Designing a minibinder against a DUF4160 protein

How does a helical binder grip a surface that mixes charged side chains, exposed backbone and a little nonpolar carbon? That is the problem posed by this site on a DUF4160 domain-containing protein from Bacteroidota, where a loop runs into a helix beside a strand. Every structure and every shift in binding described here is a computed prediction, with no measurement to confirm it.

Target sequence: MAPLLENKNGVRIEIYGREHLPVHIHAKYGEYEALVNIRTGEVFEGSLPSKKLRIVQDWLDEGNRRELIEKNFYELNPRLALKEVEPEVEQDETKENDN

Starting binder, 84 residues: SNVVEELERIKAEIRAMIERVKKEETAEIYEYADAEGDFWDERLMELLKEYPEYKKYIKEAKDVATELWNVLDALKKKLEAAAQ

The binder's second and third helices face the target from Ser47 to Asp58, along with the target's Tyr32. Each variant is built on and compared with the working design, the best so far, and its changes are dropped unless it takes over that role.

1. Q: What does V71A do to the third helix, where the binder's Val71 has no steady target contact? A: The prediction is essentially unchanged. Alanine makes no lasting contact either, so the starting binder remains the working design.

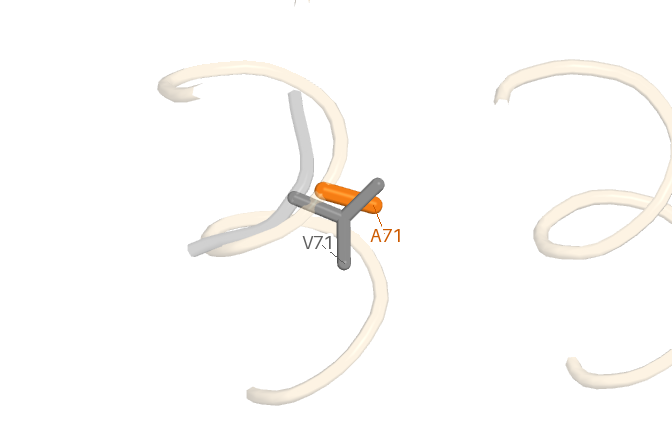
V71A, with no target residue near enough to draw; close-ups show the old side chain in gray, the new one in orange and target residues in blue. Here and below, any dashes link polar atoms that lie close in one sampled model; the text counts only contacts that most of the models share.

2. Q: The binder's Asn70, on the third helix, hydrogen-bonds to the target's Arg54. What follows from N70I? A: The modelled interaction gets stronger, and N70I is kept. Isoleucine packs against Arg54, although the binder's Asp73 stops doing so. Covering arginine's carbon stem may be worth more than a hydrogen bond that water can replace.

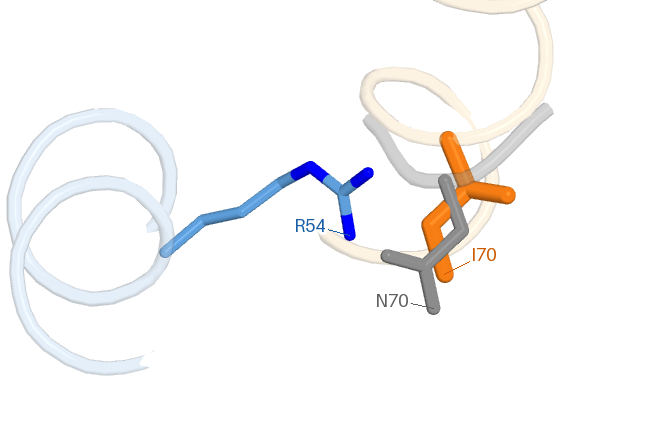
N70I beside the target's Arg54.

3. Q: On the same helix, Lys62 hydrogen-bonds to the backbone of the target's Leu48, and Ala65 grazes its Ser50. How do K62R and A65M fare together? A: They come out far behind in the prediction, with no reliable binding pose. Both side chains grow, so crowding is plausible, but this pair cannot separate their effects.

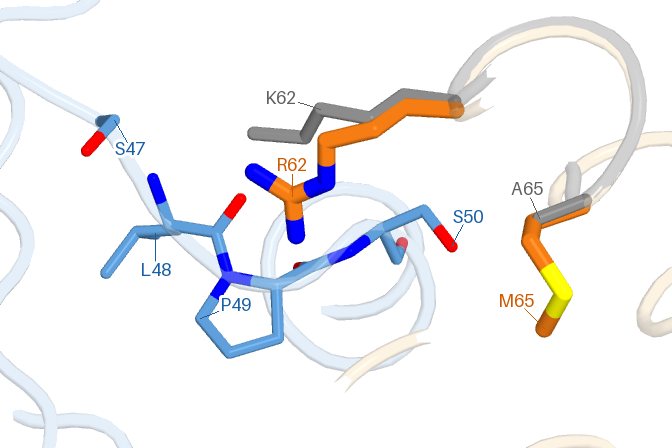
K62R and A65M laid onto the earlier pose, with target residues Ser47 to Ser50.

4. Q: Met45, on the binder's second helix, rests against the target's Tyr32, Ser47, Leu48 and Pro49. What about M45Q? A: It is expected to hurt badly. Glutamine still touches Tyr32 and Pro49 and hydrogen-bonds to Ser47, but leaves Leu48. A polar amide probably suits this largely nonpolar patch less well than methionine does.

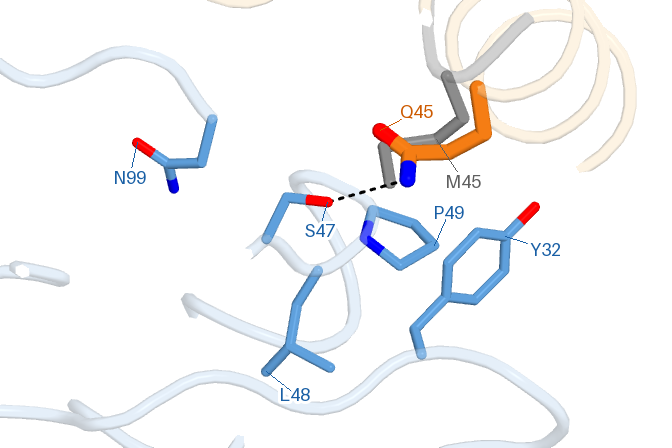
M45Q among the target's Tyr32, Ser47, Leu48 and Pro49.

5. Q: Asp34, on the binder's second helix, forms a salt bridge with the target's Lys51. What does D34N do? A: The modelled interaction holds level. Asparagine hydrogen-bonds to Lys51 instead, which seems sufficient, perhaps because the binder's Asp38 still supplies a negative charge.

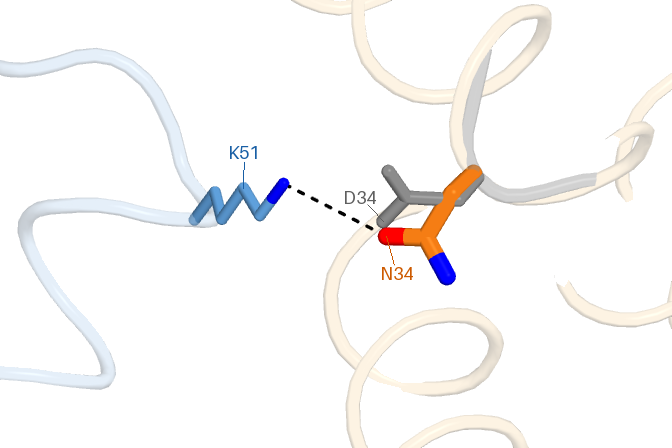
D34N beside the target's Lys51.

6. Q: What if D34Q alters that same Lys51 partner while W69S replaces the third-helix tryptophan lying against the target's Ser50 and Lys51? A: The modelled interaction gets much weaker, and no pose can be trusted. Since position 34 tolerates one amide, losing the broad ring is the likelier cause, though it is not isolated.

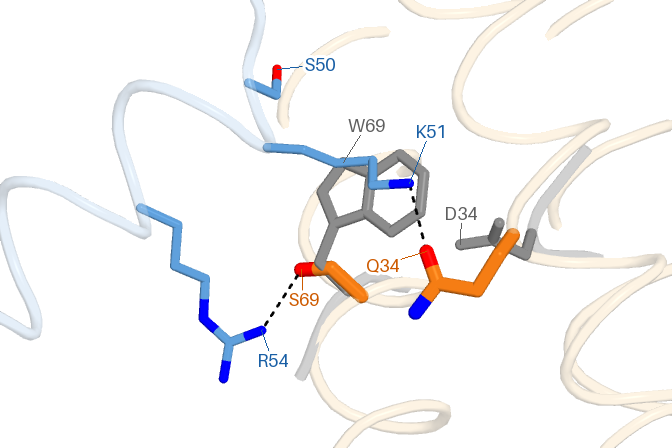
W69S and D34Q with the target's Ser50, Lys51 and Arg54.

7. Q: The binder's Asp73 pairs with the target's Arg54 and sits near its like-charged Asp58. What happens when D73E accompanies V71A, away from the interface? A: The pair is expected to help, and both join the working design. Glu73 keeps the salt bridge and the acidic neighbour. The binder's Lys62 gains a backbone hydrogen bond with the target's Ser50, while Asp41 and Trp69 each lose a bond to that serine. V71A alone was neutral, so glutamate's longer reach probably matters.

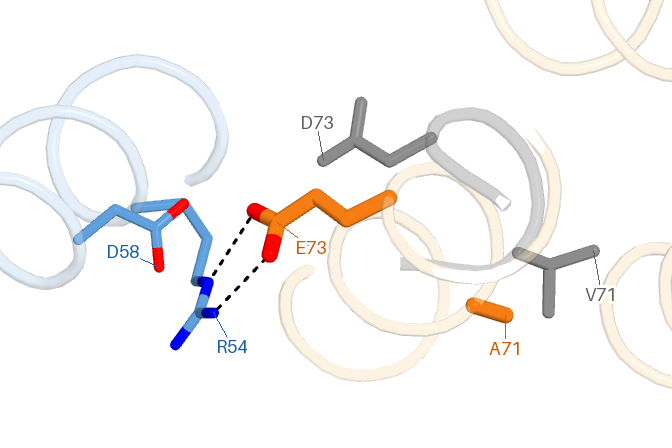
D73E and V71A, with the target's Arg54 and Asp58.

8. Q: On the second helix, Asp38 pairs with the target's Lys51, while Asp41 touches Pro49 and Ser50 and hydrogen-bonds to the target's backbone. How do D38R and D41F fare? A: The variant falls far behind in the prediction and has no dependable pose. Arginine may repel Lys51, and phenylalanine cannot accept those hydrogen bonds; either could be responsible.

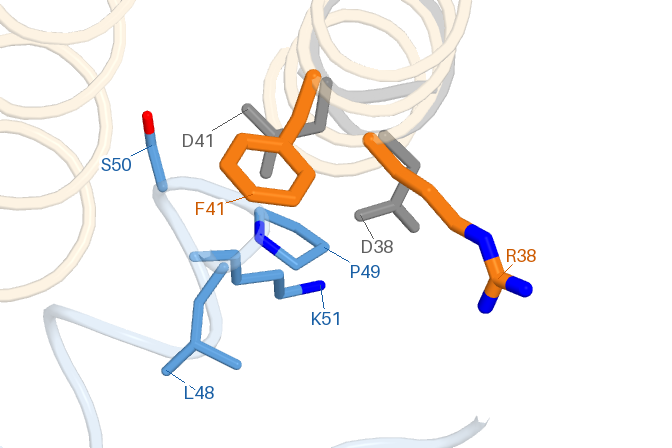
D41F and D38R laid onto the earlier pose, with target residues Leu48 to Lys51.

9. Q: Thr66, on the binder's third helix, leans on the target's Arg54. What comes of T66L? A: Leucine comes out ahead in the prediction and is carried forward. It packs against the same arginine, presumably offering more nonpolar surface, and it also generally suits a helix better than threonine.

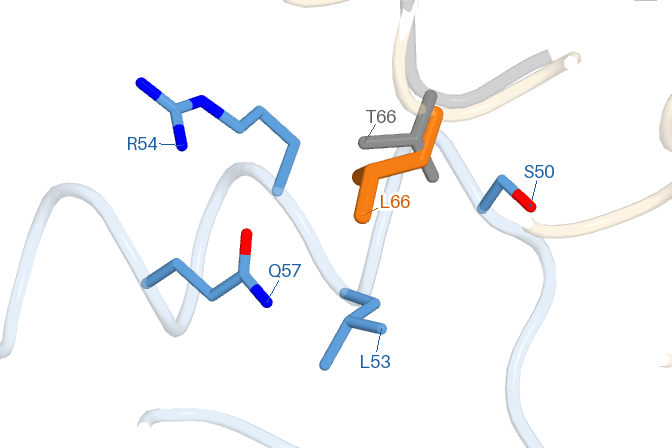
T66L with the target's Ser50, Leu53, Arg54 and Gln57.

10. Q: The binder's Ala65 only brushes the target's Ser50. What does A65Y do? A: It is expected to hurt severely, and no convincing pose emerges. The light contact probably marks a tight gap with no room for a ring.

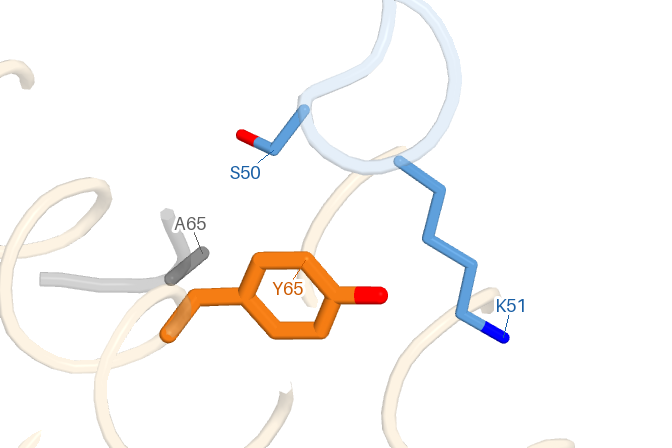
A65Y near the target's Ser50 and Lys51.

11. Q: On the third helix, Lys56 has no steady target contact, while Lys62 makes backbone hydrogen bonds with the target's Leu48 and Ser50. What follows from K56E with K62Q? A: The modelled interaction weakens sharply. The binder shifts, and neither new residue holds a contact. Losing the grip on the loop may contribute, but neither change is tested alone.

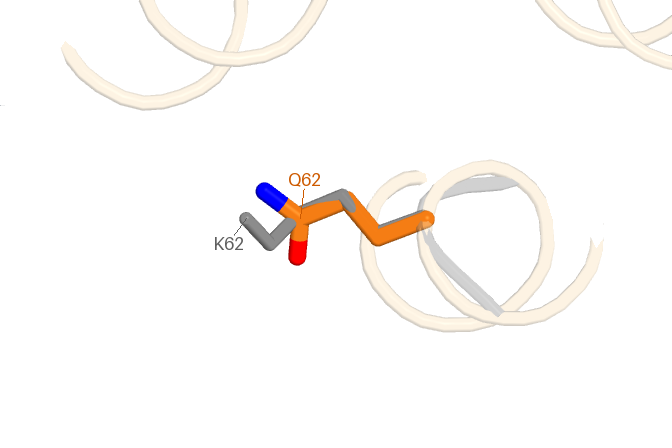
K62Q, with the old binder laid onto the new pose and no target residue near enough to draw.

12. Q: The binder's Ala65 skims the target's Ser50, and Leu66 lies on its Arg54. What if A65L and L66A exchange them? A: The swap lands far behind in the prediction, without a credible pose. It plausibly both crowds Ser50 and uncovers Arg54.

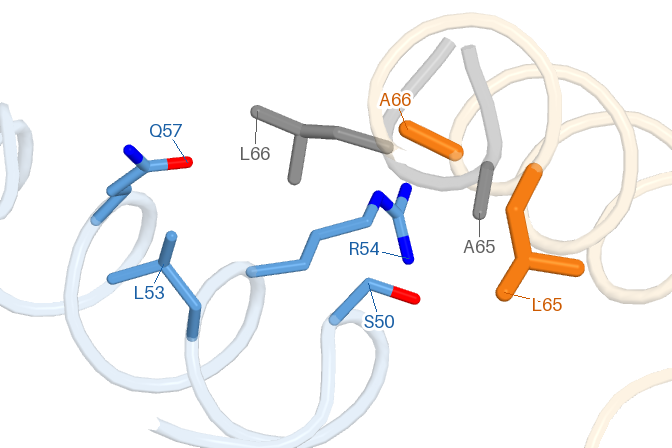
L66A and A65L with the target's Ser50, Leu53, Arg54 and Gln57.

13. Q: The binder's Asp38 pairs with the target's Lys51, and Ile70 covers its Arg54. How do D38E and I70Q fare? A: The modelled interaction gets weaker. Glu38 keeps its salt bridge, but Gln70 hardly reaches Arg54, and the binder's Glu73 loses its bridge to that arginine. The binder's Lys59 gains one with the target's Glu42. Looser contact around Arg54 is a likely cause, though both changes may contribute.

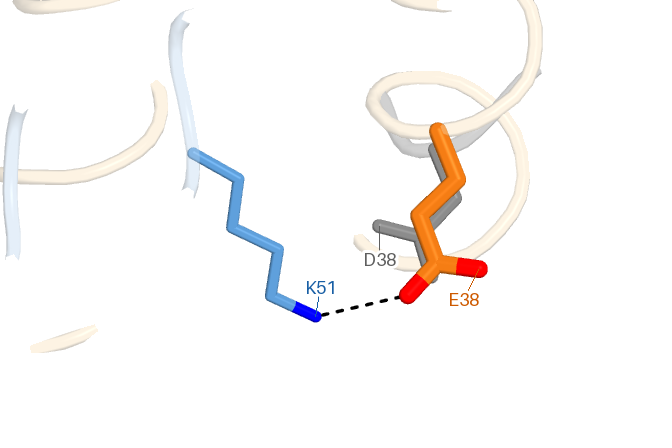
D38E beside the target's Lys51.

14. Q: The binder's own Tyr32, on its second helix, has no steady target contact, while Lys62 holds the target's loop. What about Y32E with K62Q? A: The prediction stays about even. Glu32 makes no lasting contact, and Gln62 hydrogen-bonds to the target's Ser47 and Leu48 backbone. The binder's Asp41 and Trp69 regain their bonds to Ser50. Glutamine can apparently serve here, so it cannot by itself explain variant 11.

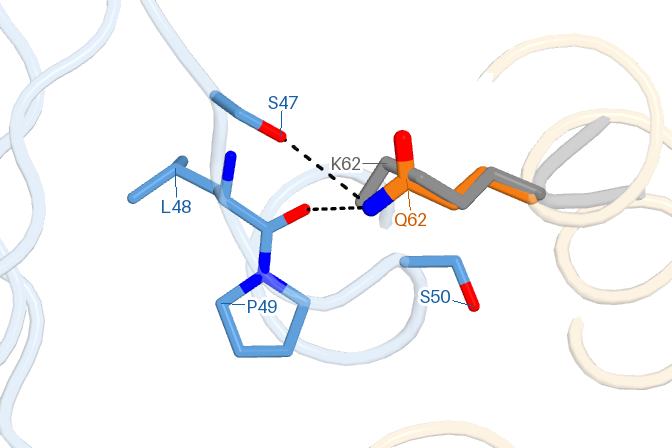
K62Q with target residues Ser47 to Ser50.

15. Q: What does K62R do alone, replacing the binder's lysine that bonds with the target's Leu48 and Ser50? A: It is expected to hurt greatly, leaving no trustworthy pose. The charge is preserved, so arginine's broad tip probably fits poorly against the loop. This change could suffice to explain variant 3.

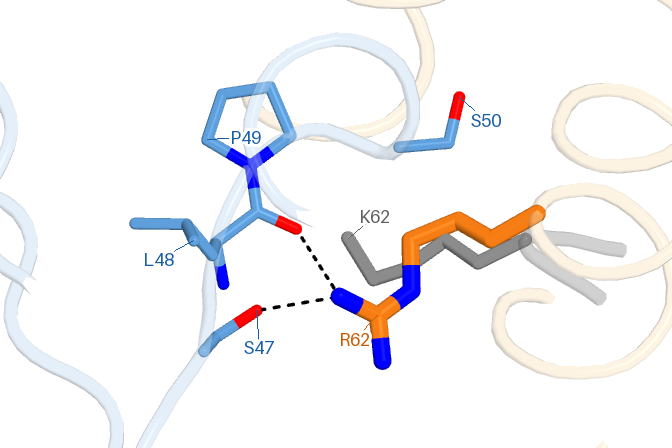
K62R with target residues Ser47 to Ser50.

16. Q: The binder's Glu50, on its second helix, makes no steady target contact. What does the charge reversal E50K do? A: The modelled interaction scarcely moves. Lysine finds no partner either, presumably lying too far from the target to matter.

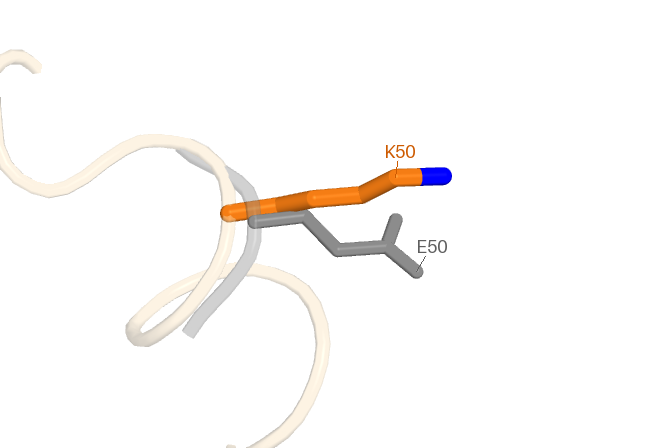
E50K, with no target residue near enough to draw.

17. Q: Neither Lys56 nor Tyr57, on the binder's third helix, steadily touches the target. What follows from K56E and Y57E? A: The pair ties with the working design in the prediction, and neither glutamate gains a lasting contact. Both changes of variant 11 are thus tolerated in other company, and the contacts do not explain why they clash together.

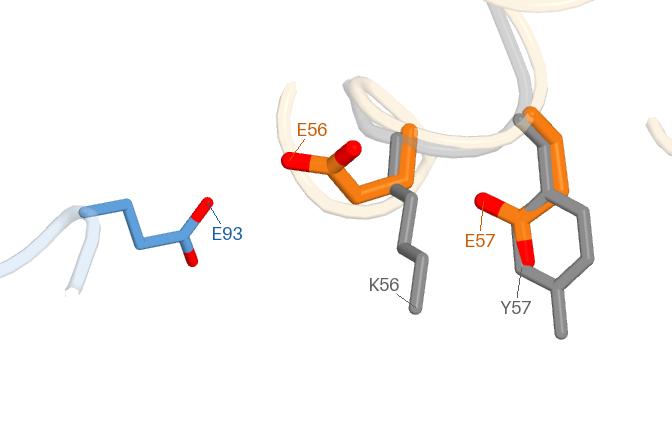
K56E and Y57E with the target's Glu93.

18. Q: The binder's Lys62 holds the target's loop, and Trp69 spans its Ser50, Lys51 and Arg54. How do K62W and W69G fare? A: The modelled interaction gets far weaker, with no settled pose. A ring at 62 may crowd the loop, while glycine removes a broad contact and can loosen the helix. The blame cannot be divided.

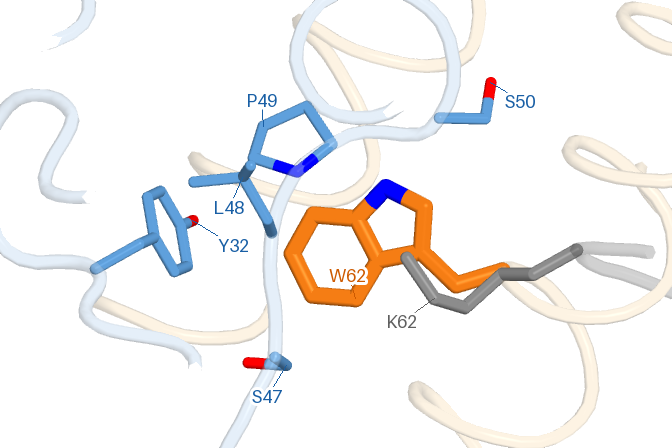
K62W with the target's Tyr32 and Ser47 to Ser50.

19. Q: The binder's Met45 covers the patch around the target's Tyr32 and Pro49, and Leu66 meets its Arg54. What comes of M45V with L66Y? A: They trail far behind in the prediction, and the pose is uncertain. Valine may be too short and tyrosine too bulky, though neither is isolated.

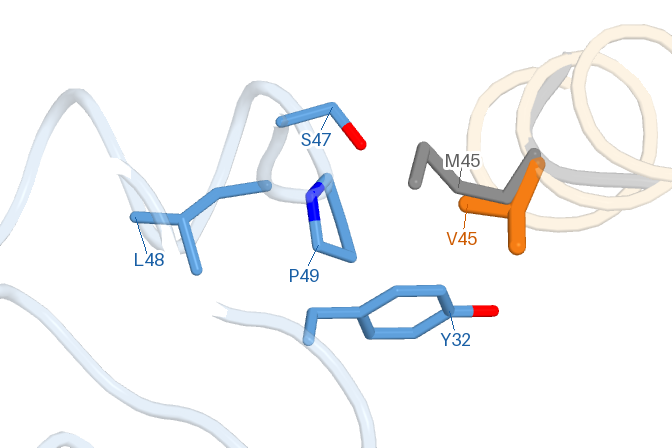
M45V laid onto the earlier pose, with the target's Tyr32, Ser47, Leu48 and Pro49.

The best design overall comes from variant 9 and carries T66L, N70I, V71A and D73E. It comes out far ahead of the start in the prediction, with a confidently modelled interface.

Final binder: SNVVEELERIKAEIRAMIERVKKEETAEIYEYADAEGDFWDERLMELLKEYPEYKKYIKEAKDVALELWIALEALKKKLEAAAQ

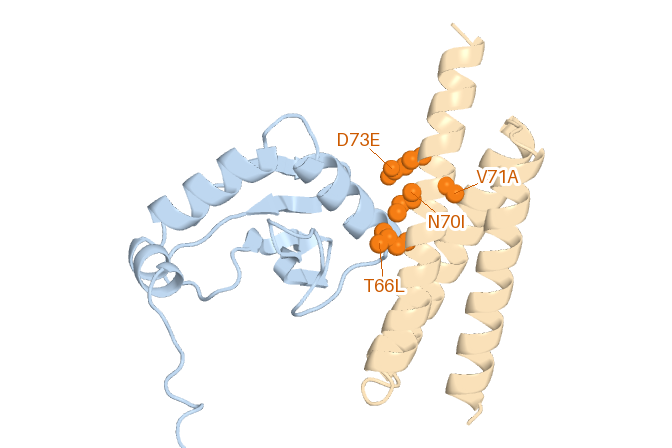
The final complex, with the target pale blue, the binder pale orange and the side chains that differ from the start as orange spheres.

What does this target want? The predictions favor surrounding its Arg54 with nonpolar side chains, the binder's Leu66 and Ile70, plus the acid of Glu73. They favor methionine at binder position 45 against the target's Tyr32 and loop, and appear to favor tryptophan at 69 across Ser50, Lys51 and Arg54.

On the polar side, the binder's Asp34 and Asp38 meet the target's Lys51, with asparagine acceptable at 34, and Asp41 bonds to the target's backbone. Position 62 seems to need a slender hydrogen-bond donor: lysine, or in some settings glutamine. Position 65 is best left small.

The predictions argue against bulk at 65, arginine at 62 and glutamine at 45. With less certainty, because the changes come in pairs, they also discourage shrinking Trp69 or replacing the acids at 38 and 41 with basic or aromatic residues.